The target was a gamma-butyrobetaine hydroxylase-like N-terminal domain-containing protein from Verrucomicrobiota, possibly a single domain of it: MPASLDLADAQVIGSQLAIRWRDGRESYLPLEDLRRHCPCALCQGESTATTAYAPKPKTYSPASFIVRSLQPVGGYALQIVWADGHATGIYPYSYLLSLGEGSAPPPGS

The starting design was an 88-residue minibinder: NKELEKELDKLFKNQLKYAKIYEEHLKHAKKVGDKKDTLRVYKVILEEAEEYEEVLLILARKLKDRKMERKIKKEIKKYKKKIKKIAN

This is the structural model for those sequences.
């Protein structure tokens, strides 16, 4: 078990974020899943029934699932900026690993 | 209105939870990152706080709950001052 989880590489490949961890593990995260599981406070609050009462309900557009940029933060997290302008997602490496648990490269790779 | 009141309370408690998480993100970025990295994290957190406040206030106003409206404003203002101090 590594003392700390660290990112070796992260790339958007097709509709997935492919992560290689420094300890050799790999995570393959569909971009739609990343967006729908954005860990920011508002996204986590909106995943409850409260969206039924908000006067400005948000719907996803195709741009919501396109990554504009990936930015490492302080050696512990990855900020994902989406093409729809949503930029408040700071994804800790442990969260990314957890979301990608059990993932495998697509068949034919 | 009773269901809306419960959802506002839940959403406000969620903001308080994430305020602590975001403070830790900012402290970590400051400890291990440079000034640009710290400022970037601060701007993300500030943007989130302002968006979250807007949602909370809309719900509080729909409930005509002026006491909750003042509480939300006070808590978010206090939080914004705290993260600004950490980022400096």
């Amino acid at each position: 078990m590594p003392a700390s989880l660290d990112l070796a590489d992260a790339q958007v490949i097709g509709s997935q974020l492919a992560i290689r961890w420094r300890d050799g593990r790999e995570s393959y995260l569909p971009l739609e899943d990343l967006r729908r599981h954005c860990p920011c406070a508002l996204c986590q609050g909106e995943s409850t029934a409260t969206t039924a009462y908000a006067p400005k309900p948000k719907t996803y557009s195709p741009a919501s699932f396109i990554v504009r940029s990936l930015q490492p933060v302080g050696g512990y997290a990855l900020q994902i900026v989406w093409a729809d302008g949503h930029a408040t997602g700071i994804y800790p490496y442990s969260y990314l690993l957890s979301l990608g648990e059990g993932s495998a490269p697509p068949p034919g790779s | 209105n009773k269901e809306l009141e419960k959802e506002l309370d839940k959403l406000f408690k969620n903001q308080l939870k994430y305020a602590k998480i975001y403070e830790e993100h900012l402290k970590h970025a400051k400890k291990v990152g440079d000034k640009k990295d710290t400022l970037r994290v601060y701007k993300v957190i500030l943007e989130e706080a302002e968006e979250y406040e807007e949602v909370l206030l809309i719900l509080a106003r729909k409930l005509k709950d002026r006491k909750m409206e003042r509480k939300i404003k006070k808590e978010i203002k206090k939080y914004k001052k705290k993260i600004k101090k950490i980022a400096n």

The site had two parts. One ran from target P39 to P55, through a helical stretch around A41 and L42 and into a loop carrying Y53. The other was a surface of strands and loops that included Q71, G74, Y76, Q79, T88 and I90. The binder lay across both with its first two helices. Every structure and every verdict on binding here came from computation, not experiment. Each mutant was made from, and compared with, the best design so far, which I'll call the template.

The first mutant combined Y18W and H28N in binder helix 1 with R40D in helix 2. Y18 had rested against target A41 and Q44, while H28 had touched Y76 and hydrogen-bonded to the G74 backbone. R40 had lain along target Q71, bonding to Q79 and the P72 backbone. This was a far poorer predicted binder, with no reliable placement on the target. A short, acidic aspartate probably could not replace arginine's hydrogen bonds, though any of the mutations could have contributed.

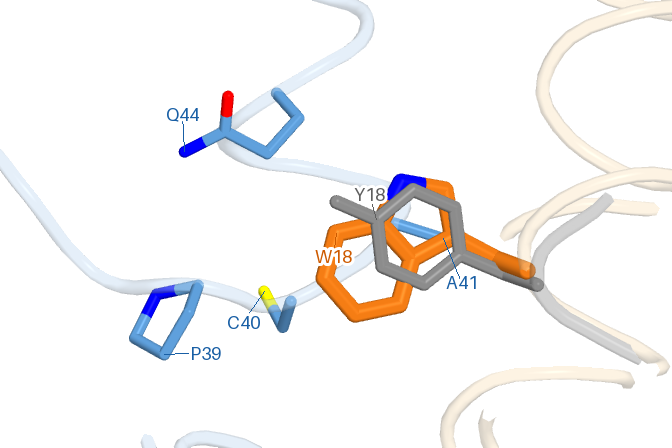
Y18W beside target P39, C40, A41 and Q44, with the old side chain gray, the new one orange and target residues blue. Each close-up shows one of several predicted models, with close polar atoms joined by dashes; the text counts only contacts that most of the models share.

Next came N14M, in helix 1, where the asparagine had hydrogen-bonded to the backbone of target A41. The calculation disfavored it and gave no trustworthy pose. Methionine's side chain cannot make that bond, but its length and flexibility may have mattered instead.

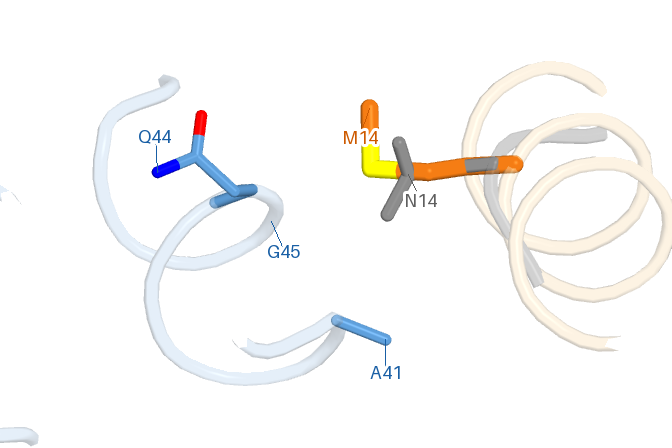
N14M near target A41, Q44 and G45.

E47A, E48D and L59I all fell in helix 2. E47 had no steady partner, and L59 had touched target Y53. E48 had nestled among target C40, A41, L42 and T88, hydrogen-bonding to the backbone of A41 and L42. The combination was computed to be unfavorable. Its pose was uncertain, so the cost could not be traced to any one mutation.

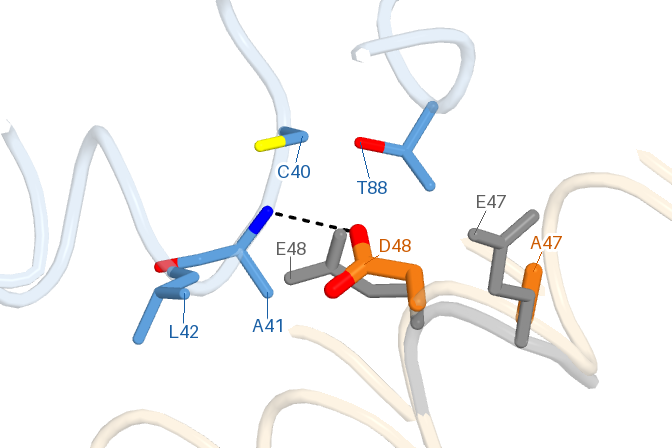
E48D and E47A with target C40, A41, L42 and T88.

Another helix 2 mutant paired D37A with E48R. D37 had bonded to the backbone of target G74, and E48 to that of A41 and L42. The calculation strongly disfavored the pair, and no dependable complex emerged. Backbone NH groups suit a carboxylate, so arginine, itself a hydrogen-bond donor, was plausibly a mismatch.

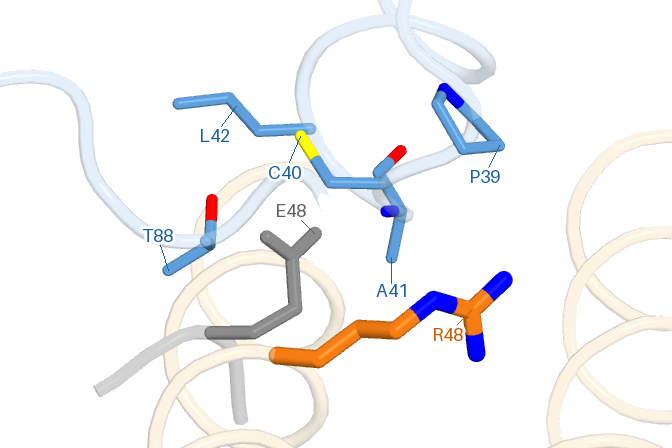
E48R among target P39, C40, A41, L42 and T88.

H28W and Y52L changed one residue in each helix. H28 had met target G74 and Y76, and Y52 had covered A41 and L42. The result was a poorer predicted binder that could not be placed with confidence. Extra bulk at 28 or the loss of tyrosine at 52 could have been responsible. The starting design remained the template.

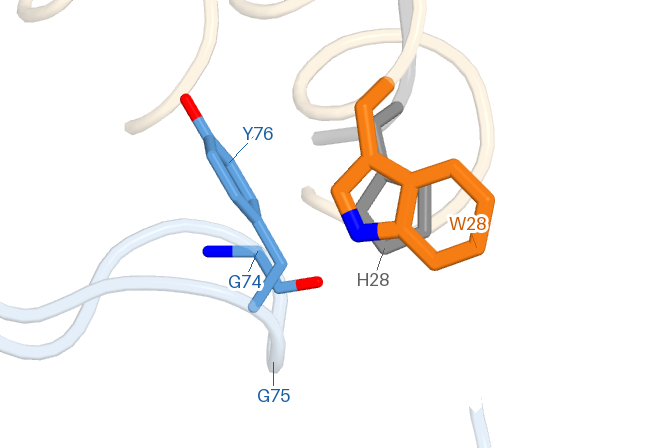
H28W beside target G74, G75 and Y76.

Then came E3K in helix 1 and E51D in helix 2. E3 had made no lasting contact, and E51 had only grazed target L42. This mutant was a better predicted binder and became the template. K3 still had no steady partner, but D51 leaned on target P55, and binder E7 gained hydrogen bonds to target S47 and the T48 backbone. Binder V44 and L59 lost touch with target I90 and Y53, respectively. A small shift in seating may have helped, though neither mutation was tested alone.

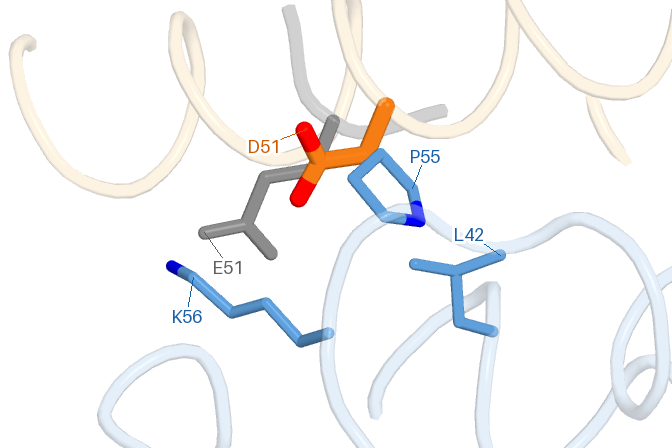
E51D with target L42, P55 and K56.

R40W, E54W and V55F put aromatic rings along helix 2. R40 had engaged target Q71, P72 and Q79, E54 had brushed Y53 and P55, and V55 had sat against A49, T50, Y53 and A54. The set was computed to be highly unfavorable, leaving no credible pose. Losing the arginine's hydrogen bonds was one possible cause, and crowding by the rings another.

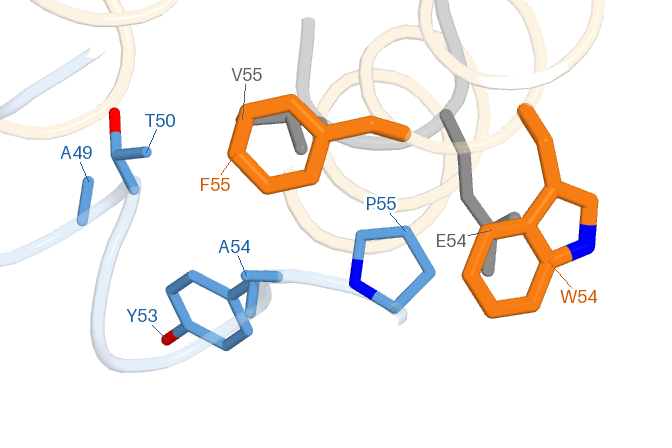
V55F and E54W beside target A49, T50, Y53, A54 and P55.

D37V and E48K followed. In this template D37 had only skimmed target P72, V73 and G74, while E48 still held the backbone of A41 and L42. A much poorer predicted binder resulted, its position unresolved. As with arginine, a positive charge at 48 probably did not suit those backbone groups, although D37 had changed both times.

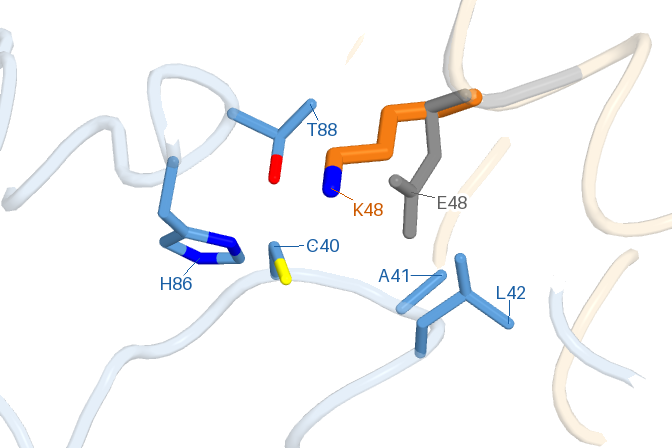
E48K, laid onto the template's pose, with target C40, A41, L42, H86 and T88.

The next mutant carried E48D, D51E and V55F. E48 had bonded to the backbone of target A41 and L42, D51 had touched P55, and V55 had faced the loop from A49 to A54. The calculation strongly favored it, making it the new template. D48 kept the backbone bonds, and the restored E51 lightly touched target L42 and P55. F55 spread across target L42, E46, T50, Y53, A54 and P55, while binder E7 traded S47 and T48 for T50. The ring probably filled space between the target's helix and loop. Yet E48D and V55F had each appeared in a disfavored mutant, so the accompanying mutations evidently mattered.

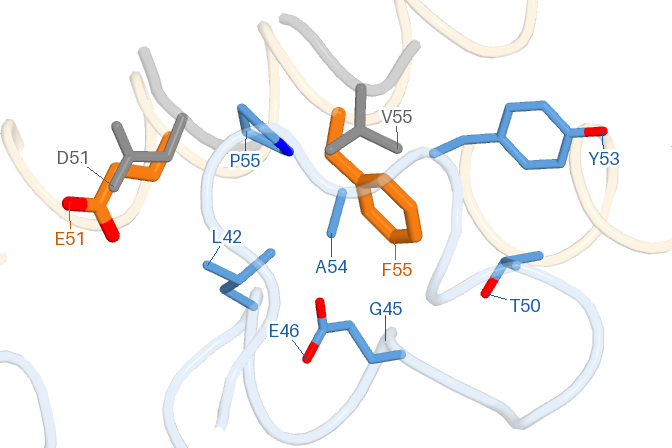
V55F and D51E with target L42, G45, E46, T50, Y53, A54 and P55.

Y52F removed just a hydroxyl from the helix 2 ring that lay on target A41. It was computed to be very unfavorable. F52 touched both A41 and L42, but binder Y18 lost its hold on target P39 and bonded to Q44 instead. The hydroxyl had shown no hydrogen bond to the target, so the local contacts did not explain the size of the loss.

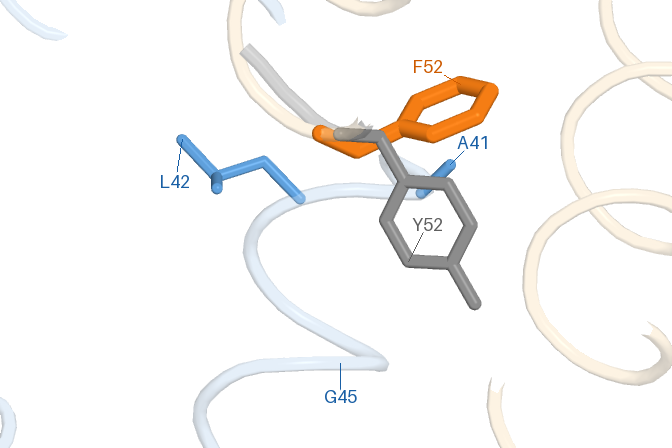
Y52F against target A41, L42 and G45.

H28I and E54M replaced residues that had touched target Y76 and P55, respectively. This made a far poorer predicted binder. I28 still met Y76, but M54 found no steady partner, and binder Y18 again let go of target P39. Losing either the histidine ring or the P55 contact might have been costly.

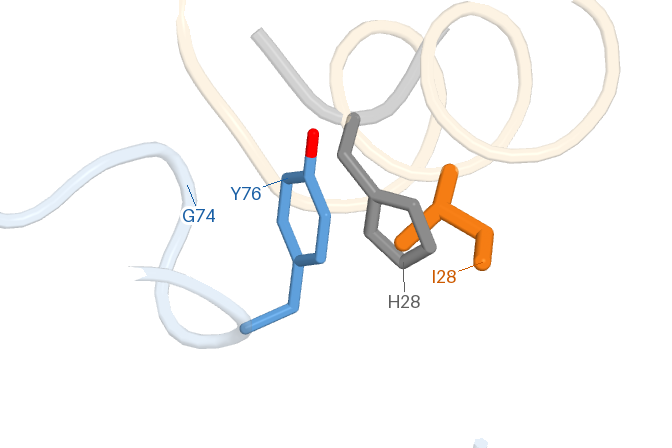
H28I near target G74 and Y76.

H28N was then paired with V44I. H28 had leaned on target Y76, and V44, in helix 2, on T88 and I90. The pair was disfavored by the calculation. Both new residues kept those partners, and I44 also reached target Q79, though binder F55 slipped off target A54. Added contact at 44 was evidently not enough.

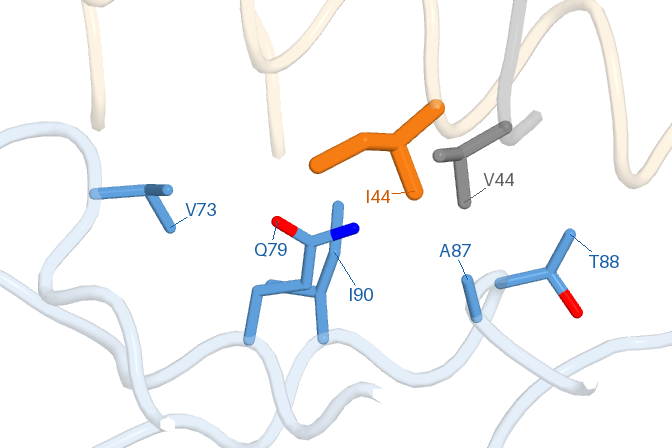
V44I with target V73, Q79, A87, T88 and I90.

H28N was also tried alone, again replacing the histidine beside target Y76. It too was a poorer predicted binder. N28 stayed against Y76, and binder F55 again lost target A54, while other contacts formed elsewhere. The contacts gave no clear explanation, but histidine's compact, polar ring may have suited the tyrosine better than an amide did.

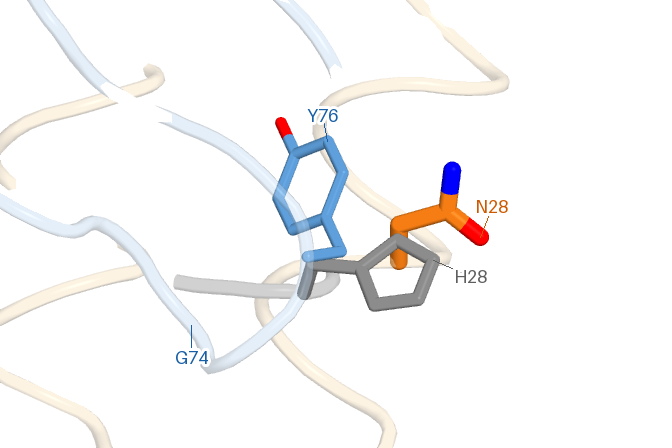
H28N beside target G74 and Y76.

Y18L, R40E and V41T spanned both parts of the site. Y18 had covered target P39, C40 and A41 and bonded to the P39 backbone. R40 had bonded to target Q71, P72 and Q79, and V41 had touched V73. The calculation heavily disfavored this mutant and settled on no firm pose. Neither leucine nor a charged glutamate could donate the old side-chain hydrogen bonds, which likely contributed.

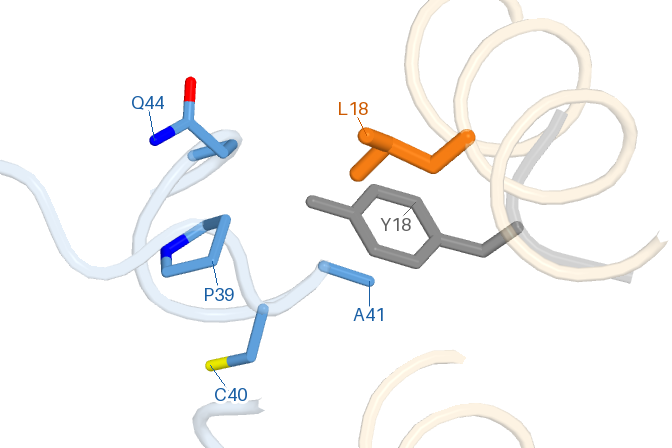
Y18L with target P39, C40, A41 and Q44.

V41R and F55T altered two hydrophobic residues of helix 2. V41 had met target V73, and F55 had bridged from L42 and E46 to the loop around Y53. The outcome was a much poorer predicted binder, without a reliable placement. Threonine was probably too small to span that gap, and arginine may have fitted badly against V73.

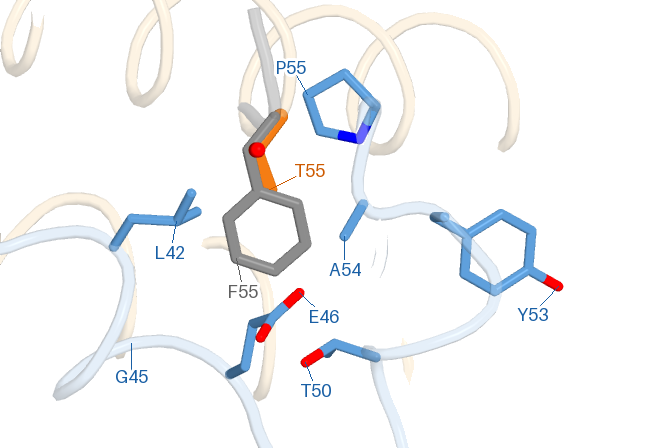
F55T, laid onto the template's pose, with target L42, E46, T50, Y53 and P55.

V32L, D34S and F55V came together. V32, in helix 1, had touched target G74, D34 had sat in a binder loop without a steady partner, and F55 had made the same bridge. These mutations were computed to be strongly unfavorable. L32 only grazed G74, S34 stayed free, and V55 merely brushed target L42 and T50. Binder R40 also lost its bond to target Q79. The shrunken contact at 55 again suggested a role for the ring, without isolating it.

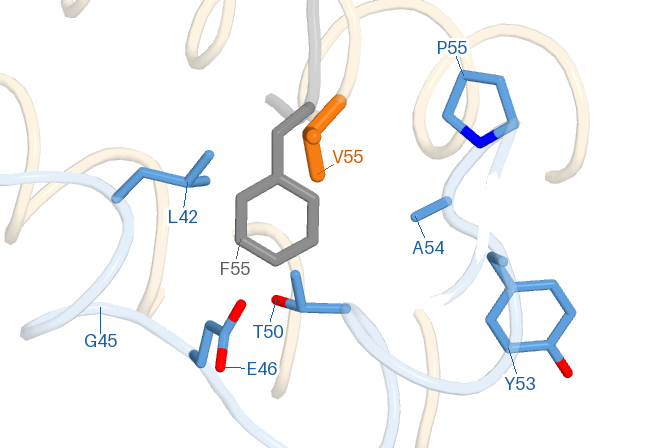
F55V with target L42, E46, T50, Y53 and P55.

N14L changed a helix 1 asparagine that by now made only glancing contact with target A41. The calculation favored it, and it became the template. L14 settled against target Q44, binder K10 and L11 gained contact with T48, and Y52 reached target G45. Leucine favors helices and may have seated this one more snugly. Methionine had been disfavored here, but it has a different shape and was tried while N14 still made a hydrogen bond.

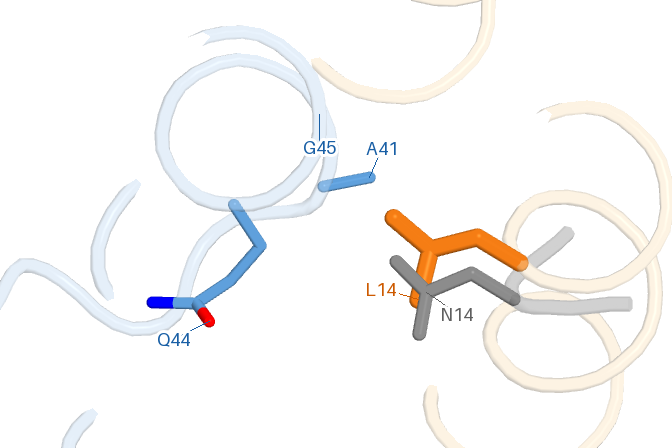
N14L near target A41, Q44 and G45.

That mutant was the best design overall, a far better predicted binder than the start, and it carried E3K, N14L, E48D and V55F: NKKLEKELDKLFKLQLKYAKIYEEHLKHAKKVGDKKDTLRVYKVILEDAEEYEEFLLILARKLKDRKMERKIKKEIKKYKKKIKKIAN

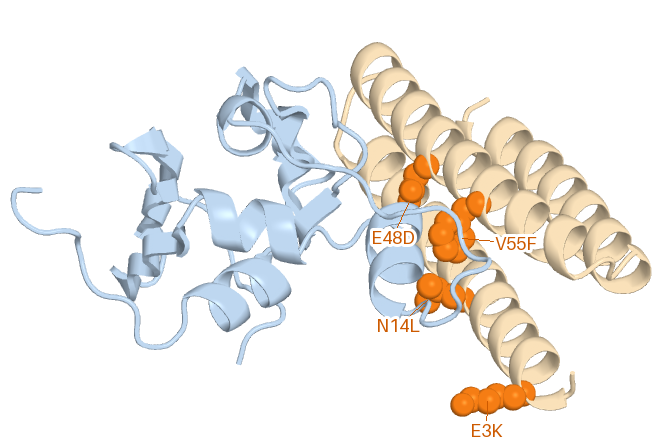
The whole final complex, with the target pale blue, the binder pale orange and side chains that differ from the start as orange spheres.

So what did this target want? Around its helical stretch, the predictions favored a carboxylate at binder position 48 to accept hydrogen bonds from the A41 and L42 backbone, with aspartate in the best design. They favored phenylalanine at 55 between the target's helix and loop, leucine at 14 against Q44, and tyrosines at 18 and 52 near A41. On the strand side, they favored histidine at 28 against target Y76 and arginine at 40 bonding to Q71, P72 and Q79, with valines retained at 32, 41 and 44.

Single mutations supported the choices at 14, 28 and 52, while the rest were inferred from combinations. The changes to avoid, as far as the predictions went, were a positive charge at 48, an acid or tryptophan at 40, a small side chain at 55, replacement of H28, and removal of even the hydroxyl from Y52.